# Fitting an antibody to an arginine-rich helix

An arginine sits midway along a helix of our target, a DNA-binding phage protein, offering both a positive charge and a long side chain to pack against. A leucine lies one turn before it, another arginine one turn after.

Target sequence: MKLTTLPENYKRVLALIPQGAERPRAGKEIVKLTGLDIRTVRGIIRGLVIKYHIAICGSRDLAGGYYIPANDSERLAGIRALDRQRQDEQKRISALMYANLNEQDKYLKGG

Starting antibody Fv: VH: QITLKESGPTLVKPTQTLTLTCTFSGFSLSTSLQYDSWIRQPPGKALEWLALIFGDTLQLNNPSLKSRLTVTKDTSKNQVVLTMTNMDPVDTATYYCARGGSTGGMTYWGQGTLVTVSS VL: DIQMTQSPSSLSTSVGDRVTITCRASQGVDDYLAWYQQKPGKAPKLLIYETDKLQSGVASRFSGSGSGTDFTFTISSLQPEDVATYFCQQDDDLPWTFGQGTKLEIK

Structure prediction before any mutation:
């Protein structure tokens, strides 16, 4: 099997992702340039990383874009950003598990 | 409970190689999403980050010292090892190992070991 | 390398006083800023991470604020056990760098 068997839309998205963290490509710009919806673009990027082992990081900005790390320092920064998101999600899950279902009344009824 | 402890020589002659071992106890199978660092503090001076290993594969050294530093990890012994070549009296410092995660800051520190470099 | 400059270098004040220590980075570090306490002969202890988040088990009189390049560490009411050196660390960009410290004493 040849290593050049990326699906066509995967190639189109990959070609828009710059190397280096200095100027990441915004997800909405990838949407505009490819005509694919944002969920499809995110799915393709996830597939490029997990299935095809292409190192693609998100910017640490919430509205940030995508880039391929140019060195191991940028790689570490990208991994760290993902792990912070995972830990924040874990905290939110824990809070939901133990929340009192009427707790909002303390704030909406004047305390 | 995670405990870190530095071990190795406390007196080294100039030009010799320093080897310090950090031994982790109380928690050995955490995720590979941990930063294990070596940090030193010369007497009366600021802390200086030397190197890290992330998980068991990604190693990064302070560029100012990278030709002198090697960091290795032995997961079977729960040890992280620093090797620093060509020691000089200016390298006299307390050496710490420390562990942190993605949230930043180093949560766990060893007690430190003073290494004196003198002829 | 990102330089971390602390002010003041030392501070002597009274129990119950509010203590403020500042840290300035030579370039933006986002919110990747930590504060440590170090007592003589002891390892540093993490107090604040991500600029303003209190580490588990740390007293609520300690707090942090700031963004980008300018950061502040505050002790709302100084206690006798708070005598130590305090320093900041950026962990945004490698090499990670530390401030030179502020020695806090009680009058």
């Amino acid at each position: 099997m040849k290593l050049t068997t990326l699906p066509e839309n995967y190639k189109r998205v990959l070609a828009l992702i710059p190397q280096g963290a200095e100027r990441p490509r915004a997800g909405k710009e990838i949407v505009k340039l490819t005509g694919l919806d944002i969920r499809t673009v995110r799915g393709i990027i996830r597939g490029l990383v997990i299935k095809y082992h292409i190192a693609i990081c998100g910017s640490r900005d919430l509205a940030g874009g995508y880039y391929i790390p140019a060195n191991d320092s940028e790689r570490l920064a990208g991994i760290r950003a993902l792990d912070r998101q995972r830990q924040d999600e874990q905290k939110r899950i824990s809070a939901l598990m133990y929340a009192n279902l009427n707790e909002q009344d303390k704030y909406l009824k004047g305390g | 409970q995670i405990t870190l402890k530095e071990s190795g020589p406390t007196l080294v002659k100039p030009t010799q190689t320093l080897t310090l071992t950090c031994t982790f106890s109380g928690f050995s199978l955490s995720t590979s999403l941990q930063y294990d660092s070596w940090i030193r503090q010369p007497p009366g001076k600021a802390l200086e980050w030397l190197a890290l290993i992330f998980g068991d594969t990604l190693q990064l050294n302070n560029p100012s010292l990278k030709s002198r530093l090697t960091v290795t990890k032995d997961t079977s012994k729960n040890q992280v090892v620093l090797t620093m070549t060509n020691m000089d009296p200016v390298d006299t410092a307390t050496y710490y190992c420390a562990r942190g995660g993605s949230t930043g800051g180093m949560t766990y520190w060893g007690q430190g070991t003073l290494v004196t470099v003198s002829s | 390398d990102i330089q971390m400059t602390q002010s003041p270098s030392s501070l002597s004040t009274s129990v119950g006083d509010r203590v403020t220590i500042t840290c300035r980075a030579s370039q933006g570090v986002d919110d990747y800023l930590a504060w440590y306490q170090q007592k003589p002969g002891k390892a540093p202890k993490l107090l604040i991470y991500e600029t303003d988040k209190l580490q588990s088990g740390v007293a609520s009189r300690f707090s942090g604020s700031g963004s980008g390049t300018d950061f502040t560490f505050t002790i709302s009411s100084l206690q006798p056990e708070d005598v130590a050196t305090y320093f900041c660390q950026q962990d945004d960009d490698l090499p990670w760098t530390f401030g030179q410290g502020t020695k806090l004493e009680i009058k």

None of these binders was made or assayed; structures and binding effects alike are predictions. HC and LC mark the binder's heavy and light chains, each numbered sequentially, and residues without a chain label belong to the target. Each variant is built on the best design so far, the parent.

## HC p.Ser102Asp / LC p.Asp31Tyr / LC p.Glu50Val

HC Ser102 hydrogen-bonds to Arg80, Asp83 and Gln87, while both LC acids form salt bridges with Arg84. Can the negative charge move to the heavy chain?

Result: The variant is predicted to bind worse. It has no reliable pose, so lost charge pairing with Arg84 is only a possible cause.

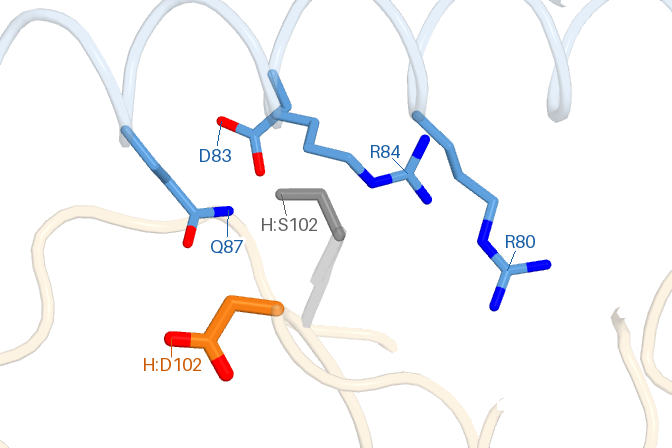
HC p.Ser102Asp near Arg80, Asp83, Arg84 and Gln87, with the old side chain gray, the new orange and target residues blue. In every panel, a dashed line is a polar contact in that particular model; the text counts only contacts that most of the models share.

## HC p.Ser102Phe / LC p.Tyr32Trp / LC p.Tyr49Arg

HC Ser102 bonds to the helix, LC Tyr32 lies against Arg60, Arg80 and Arg84, and LC Tyr49 grazes Lys91. What do larger rings and an arginine do?

Result: Predicted binding is about unchanged, and the parent stays. HC Phe102 adds packing on Ile79, LC Trp32 keeps Arg80 and Arg84, and LC Arg49 has no lasting contact. New packing may offset the lost side-chain hydrogen bonds.

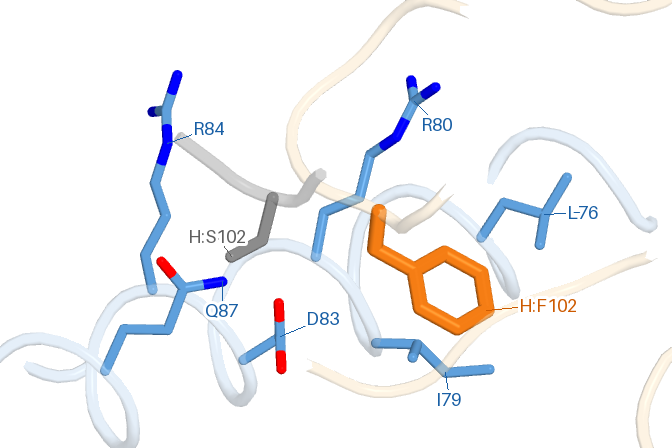
HC p.Ser102Phe beside Ile79, Arg80 and Asp83.

## HC p.Gly104Ala / LC p.Asp31Leu

HC Gly104 brushes Arg80, and LC Asp31 pairs with Arg84. How do nonpolar replacements fare?

Result: The pair is computed to be neutral and is not kept. HC Ala104 still only brushes Arg80, while Arg84 loses both salt bridges, suggesting that these are dispensable here.

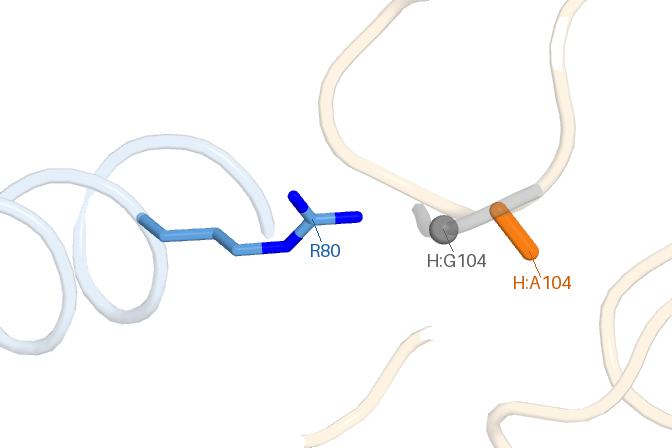
HC p.Gly104Ala next to Arg80.

## HC p.Leu33Arg / LC p.Tyr32Gln / LC p.Leu94Asn

HC Leu33 rests on Asp83, LC Tyr32 on the arginines, and LC Leu94 on Ser73. What if all three become more polar?

Result: Expected affinity holds about level, so the parent remains. HC Arg33 pairs with Asp83 but approaches the positive Arg86, LC Gln32 bonds to Arg60, and LC Asn94 hardly reaches Ser73. Gains and losses plausibly cancel.

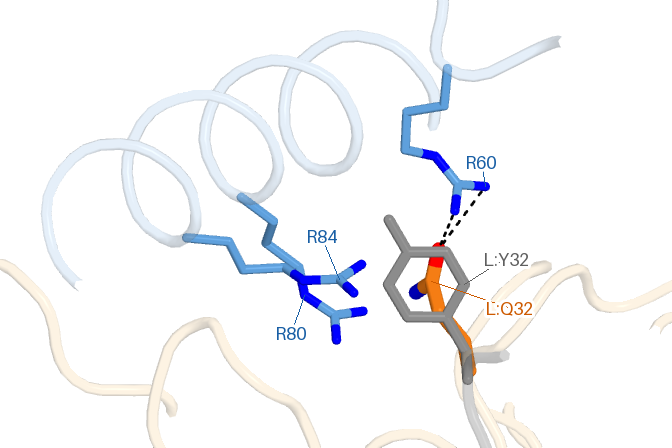
LC p.Tyr32Gln among Arg60, Arg80 and Arg84.

## HC p.Leu60Thr / HC p.Ser102Asp / LC p.Glu50Asp

HC Leu60 covers Asp72 and Leu76, HC Ser102 bonds to Asp83, and LC Glu50 pairs with Arg84. Does the helix accept a threonine and two aspartates?

Result: The combination is expected to reduce affinity, and its placement is uncertain. Repulsion between HC Asp102 and Asp83 could contribute.

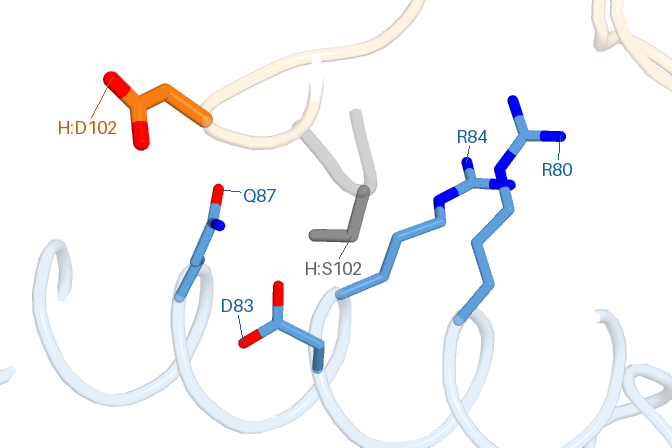
HC p.Ser102Asp laid onto the parent's pose, near Asp83 and Arg84.

## HC p.Ser102Arg / LC p.Asp92Met

HC Ser102 nestles among Arg80, Asp83 and Arg84, and LC Asp92 pairs with Arg60. What about a more positive binder?

Result: This is computed to be unfavorable, with no dependable pose. Crowding an arginine between two others may be costly, though an LC acid disappears too.

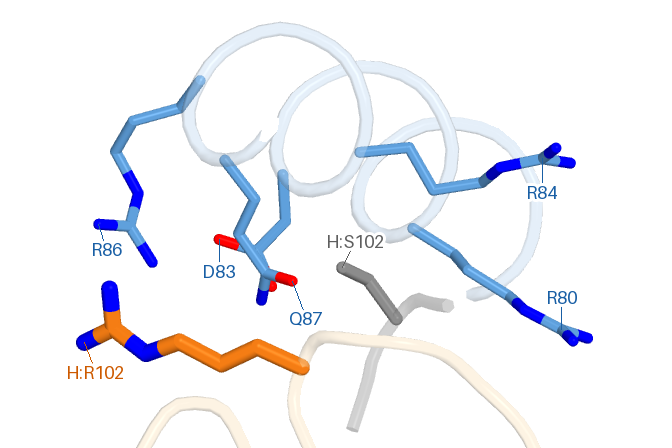
HC p.Ser102Arg laid onto the parent's pose, near Arg80, Asp83 and Arg84.

## HC p.Tyr35Val / LC p.Glu50Phe / LC p.Trp96Gln

HC Tyr35 lies against Leu76 and Arg80, LC Glu50 pairs with Arg84, and LC Trp96 skims Arg80. Can the aromatic bulk be redistributed?

Result: The variant is predicted to bind worse. Its pose is too uncertain for contacts to explain why.

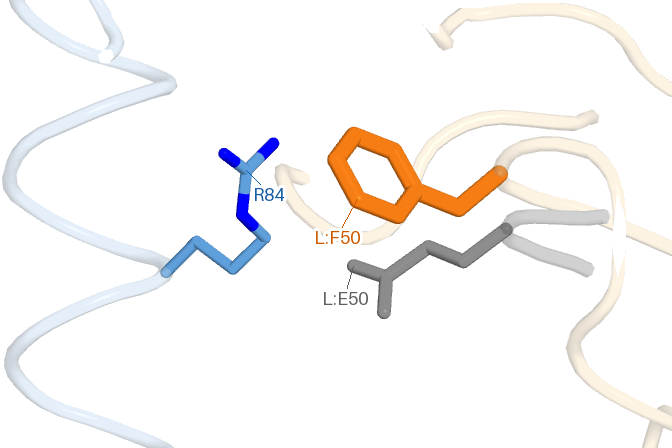
LC p.Glu50Phe beside Arg84.

## LC p.Asp30Ser / LC p.Trp96Tyr

LC Asp30 forms a salt bridge with Arg60, while LC Trp96 only just reaches Arg80. What do smaller side chains do?

Result: They are expected to enhance affinity, and both carry forward. LC Ser30 hydrogen-bonds to Arg60, LC Tyr96 grazes Leu76 and Arg80, and Asp83 switches its hydrogen bond from HC Ser102 to HC Tyr35. The smaller ring may let the helix settle differently, but neither substitution is tried alone.

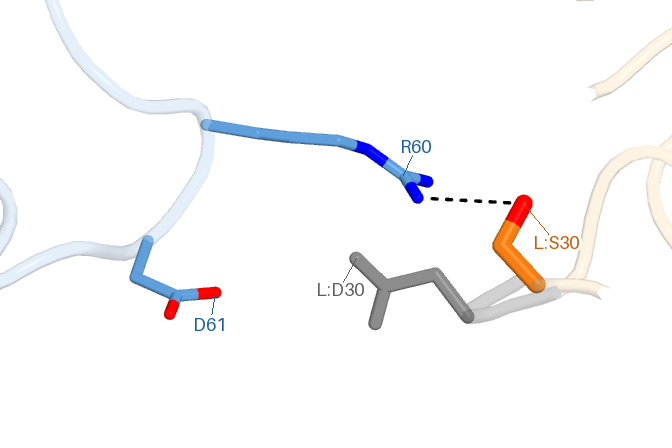
LC p.Asp30Ser with Arg60 and Asp61.

## HC p.Leu52Tyr / HC p.Gly104Gln

HC Leu52 contacts Leu76, and HC Gly104 brushes Arg80. Is there room for more bulk?

Result: The pair is computed to be unfavorable. HC Tyr52 keeps Leu76 and HC Gln104 grazes Gln87, but HC Leu60 leaves Asp72 and Leu76. That loss may outweigh new contacts around Arg84.

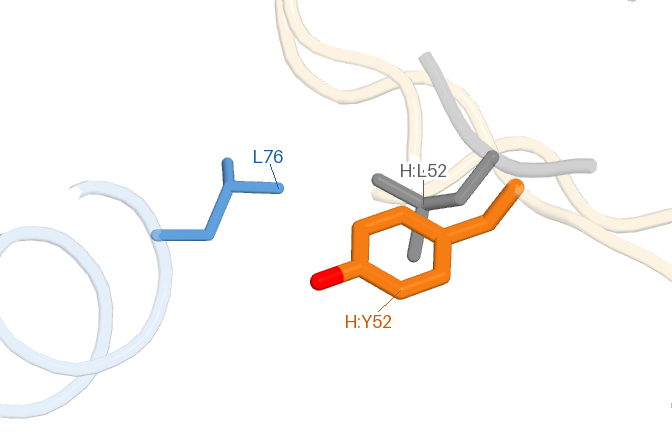
HC p.Leu52Tyr beside Leu76.

## HC p.Tyr35Gly / LC p.Asp52Ser / LC p.Asp92Asn

HC Tyr35 spans Leu76, Arg80 and Asp83, whereas neither LC aspartate has a steady partner in this parent. What happens without the ring and two charges?

Result: Predicted affinity is much the same, and the parent stays. None of the new residues holds the target, but backbone hydrogen bonds from HC Thr31 to Arg86 and HC Leu33 to Asp83 may compensate.

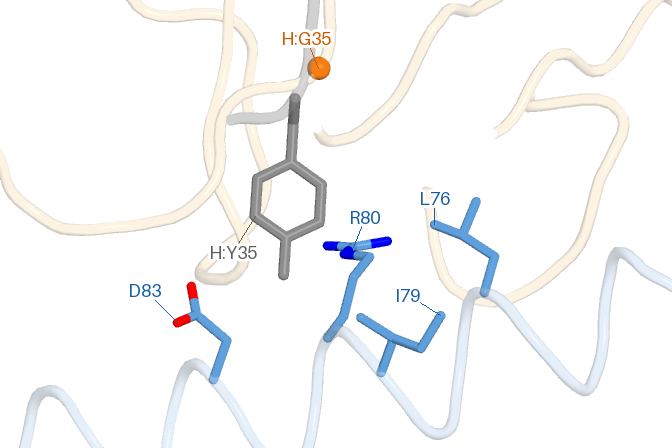
HC p.Tyr35Gly with Leu76, Arg80 and Asp83.

## HC p.Tyr35Pro / HC p.Ser102Asp / HC p.Thr103Gly

HC Tyr35 bonds to Asp83, HC Ser102 bonds to Arg80 and Gln87, and HC Thr103 skims Arg80. How do altered backbone flexibility and an added acid combine?

Result: The variant is predicted to bind far worse, and no trustworthy pose emerges. Proline might distort the backbone while HC Asp102 repels Asp83.

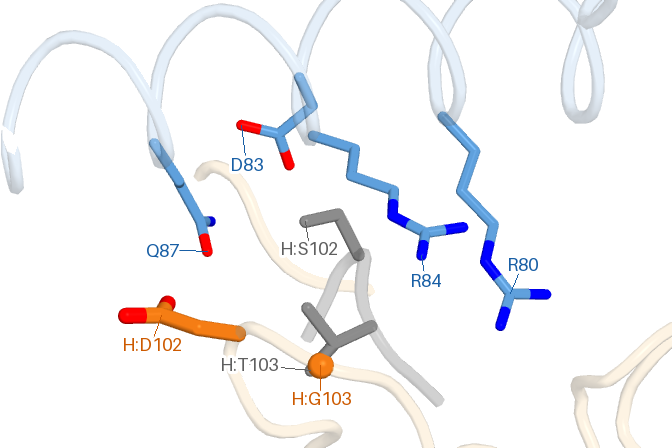
HC p.Ser102Asp / HC p.Thr103Gly laid onto the parent's pose, near Arg80, Asp83 and Gln87.

## HC p.Tyr35Pro / LC p.Asp91His / LC p.Tyr96Phe

All three meet Arg80: HC Tyr35 through packing, LC Asp91 through a salt bridge, LC Tyr96 only lightly. Can the arginine's surroundings be rebuilt?

Result: These substitutions are expected to reduce affinity. HC Pro35 loses contact, and LC His91 offers hydrogen bonds without the salt bridge. LC Phe96 meets Leu76, but HC Leu52 and HC Leu58 leave it, so both charge pairing and packing probably suffer.

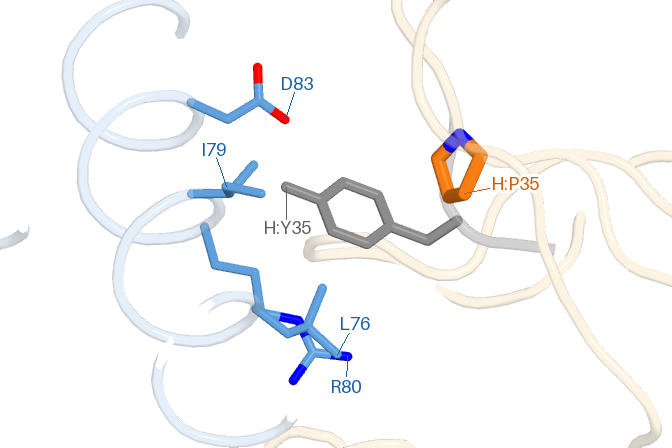
HC p.Tyr35Pro with Leu76, Arg80 and Asp83.

## LC p.Asp31Trp / LC p.Leu94Tyr

LC Asp31 pairs with Arg84, and LC Leu94 rests on Ser73. Do aromatic rings suit these spots?

Result: The change is computed to be unfavorable. LC Trp31 merely grazes Arg84, LC Tyr94 keeps Ser73, and LC Ser30 loses its bond to Arg60. Since removing LC Asp31 is tolerated in an earlier variant, bulk may matter more than lost charge.

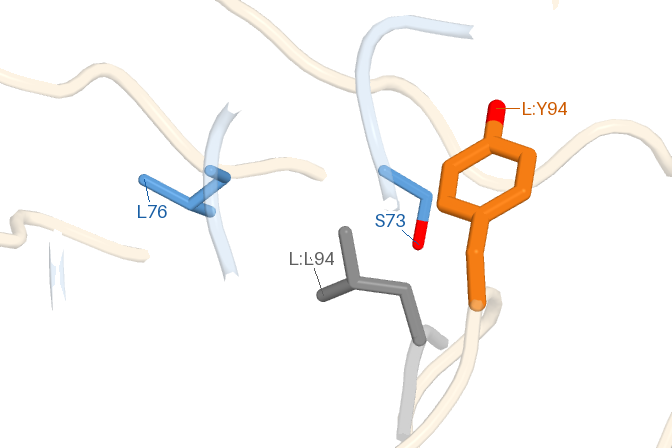
LC p.Leu94Tyr near Ser73 and Leu76.

## HC p.Tyr35Glu / HC p.Gly100Ser

HC Tyr35 covers Leu76, Arg80 and Asp83, while HC Gly100 has no stable contact. Would Arg80 prefer an acid to a ring?

Result: The variant is predicted to bind worse. HC Glu35 does form a salt bridge with Arg80, and HC Ser100 stays unengaged. However, HC Leu52 and HC Leu58 lose Leu76, a cost the new charge pair apparently cannot repay.

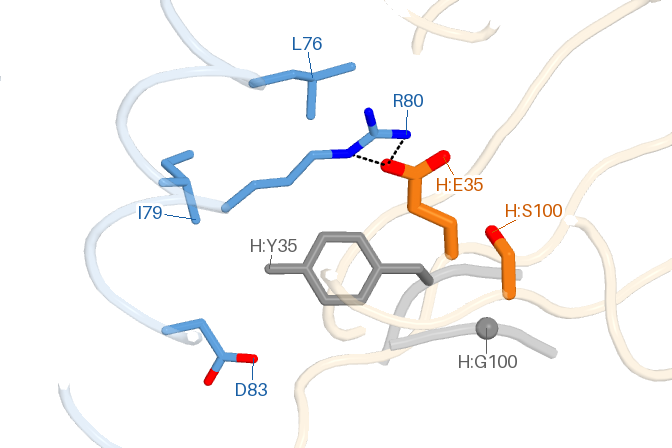
HC p.Tyr35Glu / HC p.Gly100Ser with Leu76, Arg80 and Asp83.

## HC p.Ser102Leu / HC p.Thr103Asp / LC p.Tyr96Phe

HC Ser102 bonds to Arg80 and Gln87, HC Thr103 skims Arg80, and LC Tyr96 grazes Leu76. What do two more hydrophobic residues and an acid bring?

Result: The set is computed to be favorable and becomes the parent. In a shifted pose, HC Leu102 lies against Ile79, Arg80 and Asp83, LC Phe96 meets Leu76, and HC Asp103 bonds to Gln87. Added packing and new LC bonds to Ser73 may outweigh the acid's closeness to Asp83.

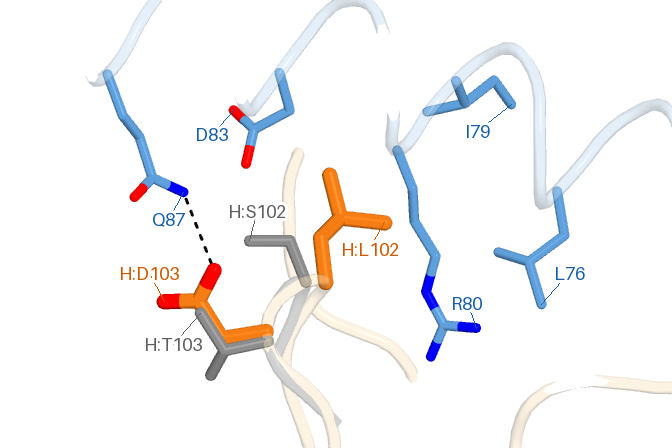
HC p.Ser102Leu / HC p.Thr103Asp near Ile79, Asp83 and Gln87, with the old binder laid onto the new pose.

## HC p.Leu102Lys / LC p.Tyr32Ile

HC Leu102 contacts Ile79, Arg80 and Asp83, while LC Tyr32 lies against Arg80 and bonds to Arg84. Can lysine and isoleucine stand in?

Result: The pair is expected to reduce affinity. The pose moves, bringing HC Lys102 against Asp83, Arg84 and Gln87, and LC Ile32 scarcely reaches Arg80. Losing the ring or placing positive charge beside Arg84 could be responsible.

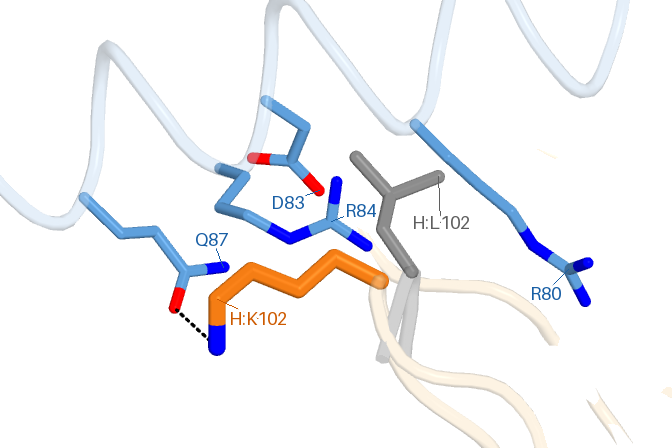
HC p.Leu102Lys near Asp83, Arg84 and Gln87, with the old binder laid onto the new pose.

## HC p.Ser32Gly / HC p.Phe54Ile / HC p.Leu102Ser

HC Ser32 has no steady partner, while HC Phe54 and HC Leu102 both touch Ile79. What follows when all three shrink?

Result: The variant is predicted to bind better and is kept. HC Gly32 and HC Ile54 touch the target only lightly, and HC Ser102 bonds to Gln87. The pose shifts, adding backbone bonds from HC Thr31 to Arg86 and HC Leu33 to Asp83. HC Asp103 also moves away from Asp83, probably easing repulsion.

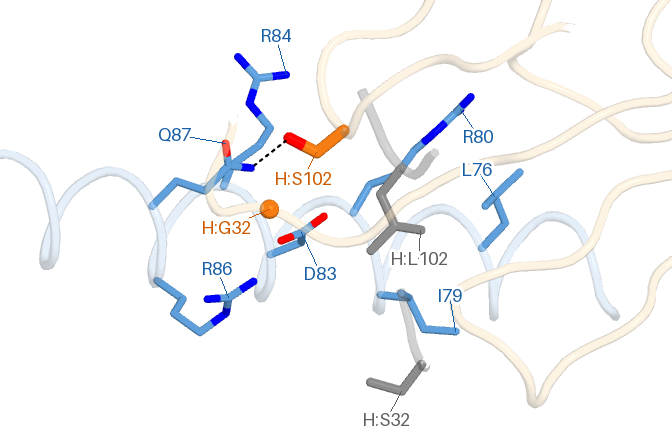
HC p.Leu102Ser / HC p.Ser32Gly with Asp83, Arg84, Arg86 and Gln87.

## What the predictions favor

That last variant is the best overall, carrying HC p.Ser32Gly / HC p.Phe54Ile / HC p.Thr103Asp / LC p.Asp30Ser / LC p.Trp96Phe. It is predicted to bind far better than the start, with moderate confidence in the modelled interface.

Final design: VH: QITLKESGPTLVKPTQTLTLTCTFSGFSLSTGLQYDSWIRQPPGKALEWLALIIGDTLQLNNPSLKSRLTVTKDTSKNQVVLTMTNMDPVDTATYYCARGGSDGGMTYWGQGTLVTVSS VL: DIQMTQSPSSLSTSVGDRVTITCRASQGVSDYLAWYQQKPGKAPKLLIYETDKLQSGVASRFSGSGSGTDFTFTISSLQPEDVATYFCQQDDDLPFTFGQGTKLEIK

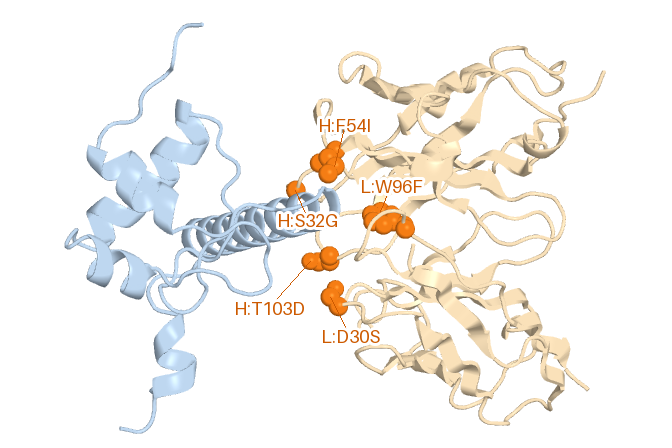
The final complex, with the target pale blue, the binder pale orange and side chains that differ from the start as orange spheres.

Because substitutions always come in groups, individual preferences are inferences. Around the target's arginines, the predictions favor acids and tyrosines. LC Asp91 pairs with Arg80, which is flanked by HC Tyr35 and LC Tyr32, while LC Glu50 and HC Asp103 pair with Arg84.

From Asp72 to Leu76, they favor hydrophobic cover from HC Leu58, HC Leu60, LC Leu94 and LC Phe96, with LC Asp93 bonding to Ser73. From Asp83 to Gln87, they favor uncharged hydrogen bonding, supplied by HC Tyr35, a small HC Ser102 and backbone bonds at HC Thr31 and HC Leu33.

The main thing to avoid is a charge at HC position 102, where every variant with aspartate, arginine or lysine is predicted to bind worse. Valine, proline and glutamate at HC position 35 likewise appear only in unfavorable variants, although glycine is tolerated. Finally, the predictions argue against gaining a salt bridge at the cost of packing around Leu76.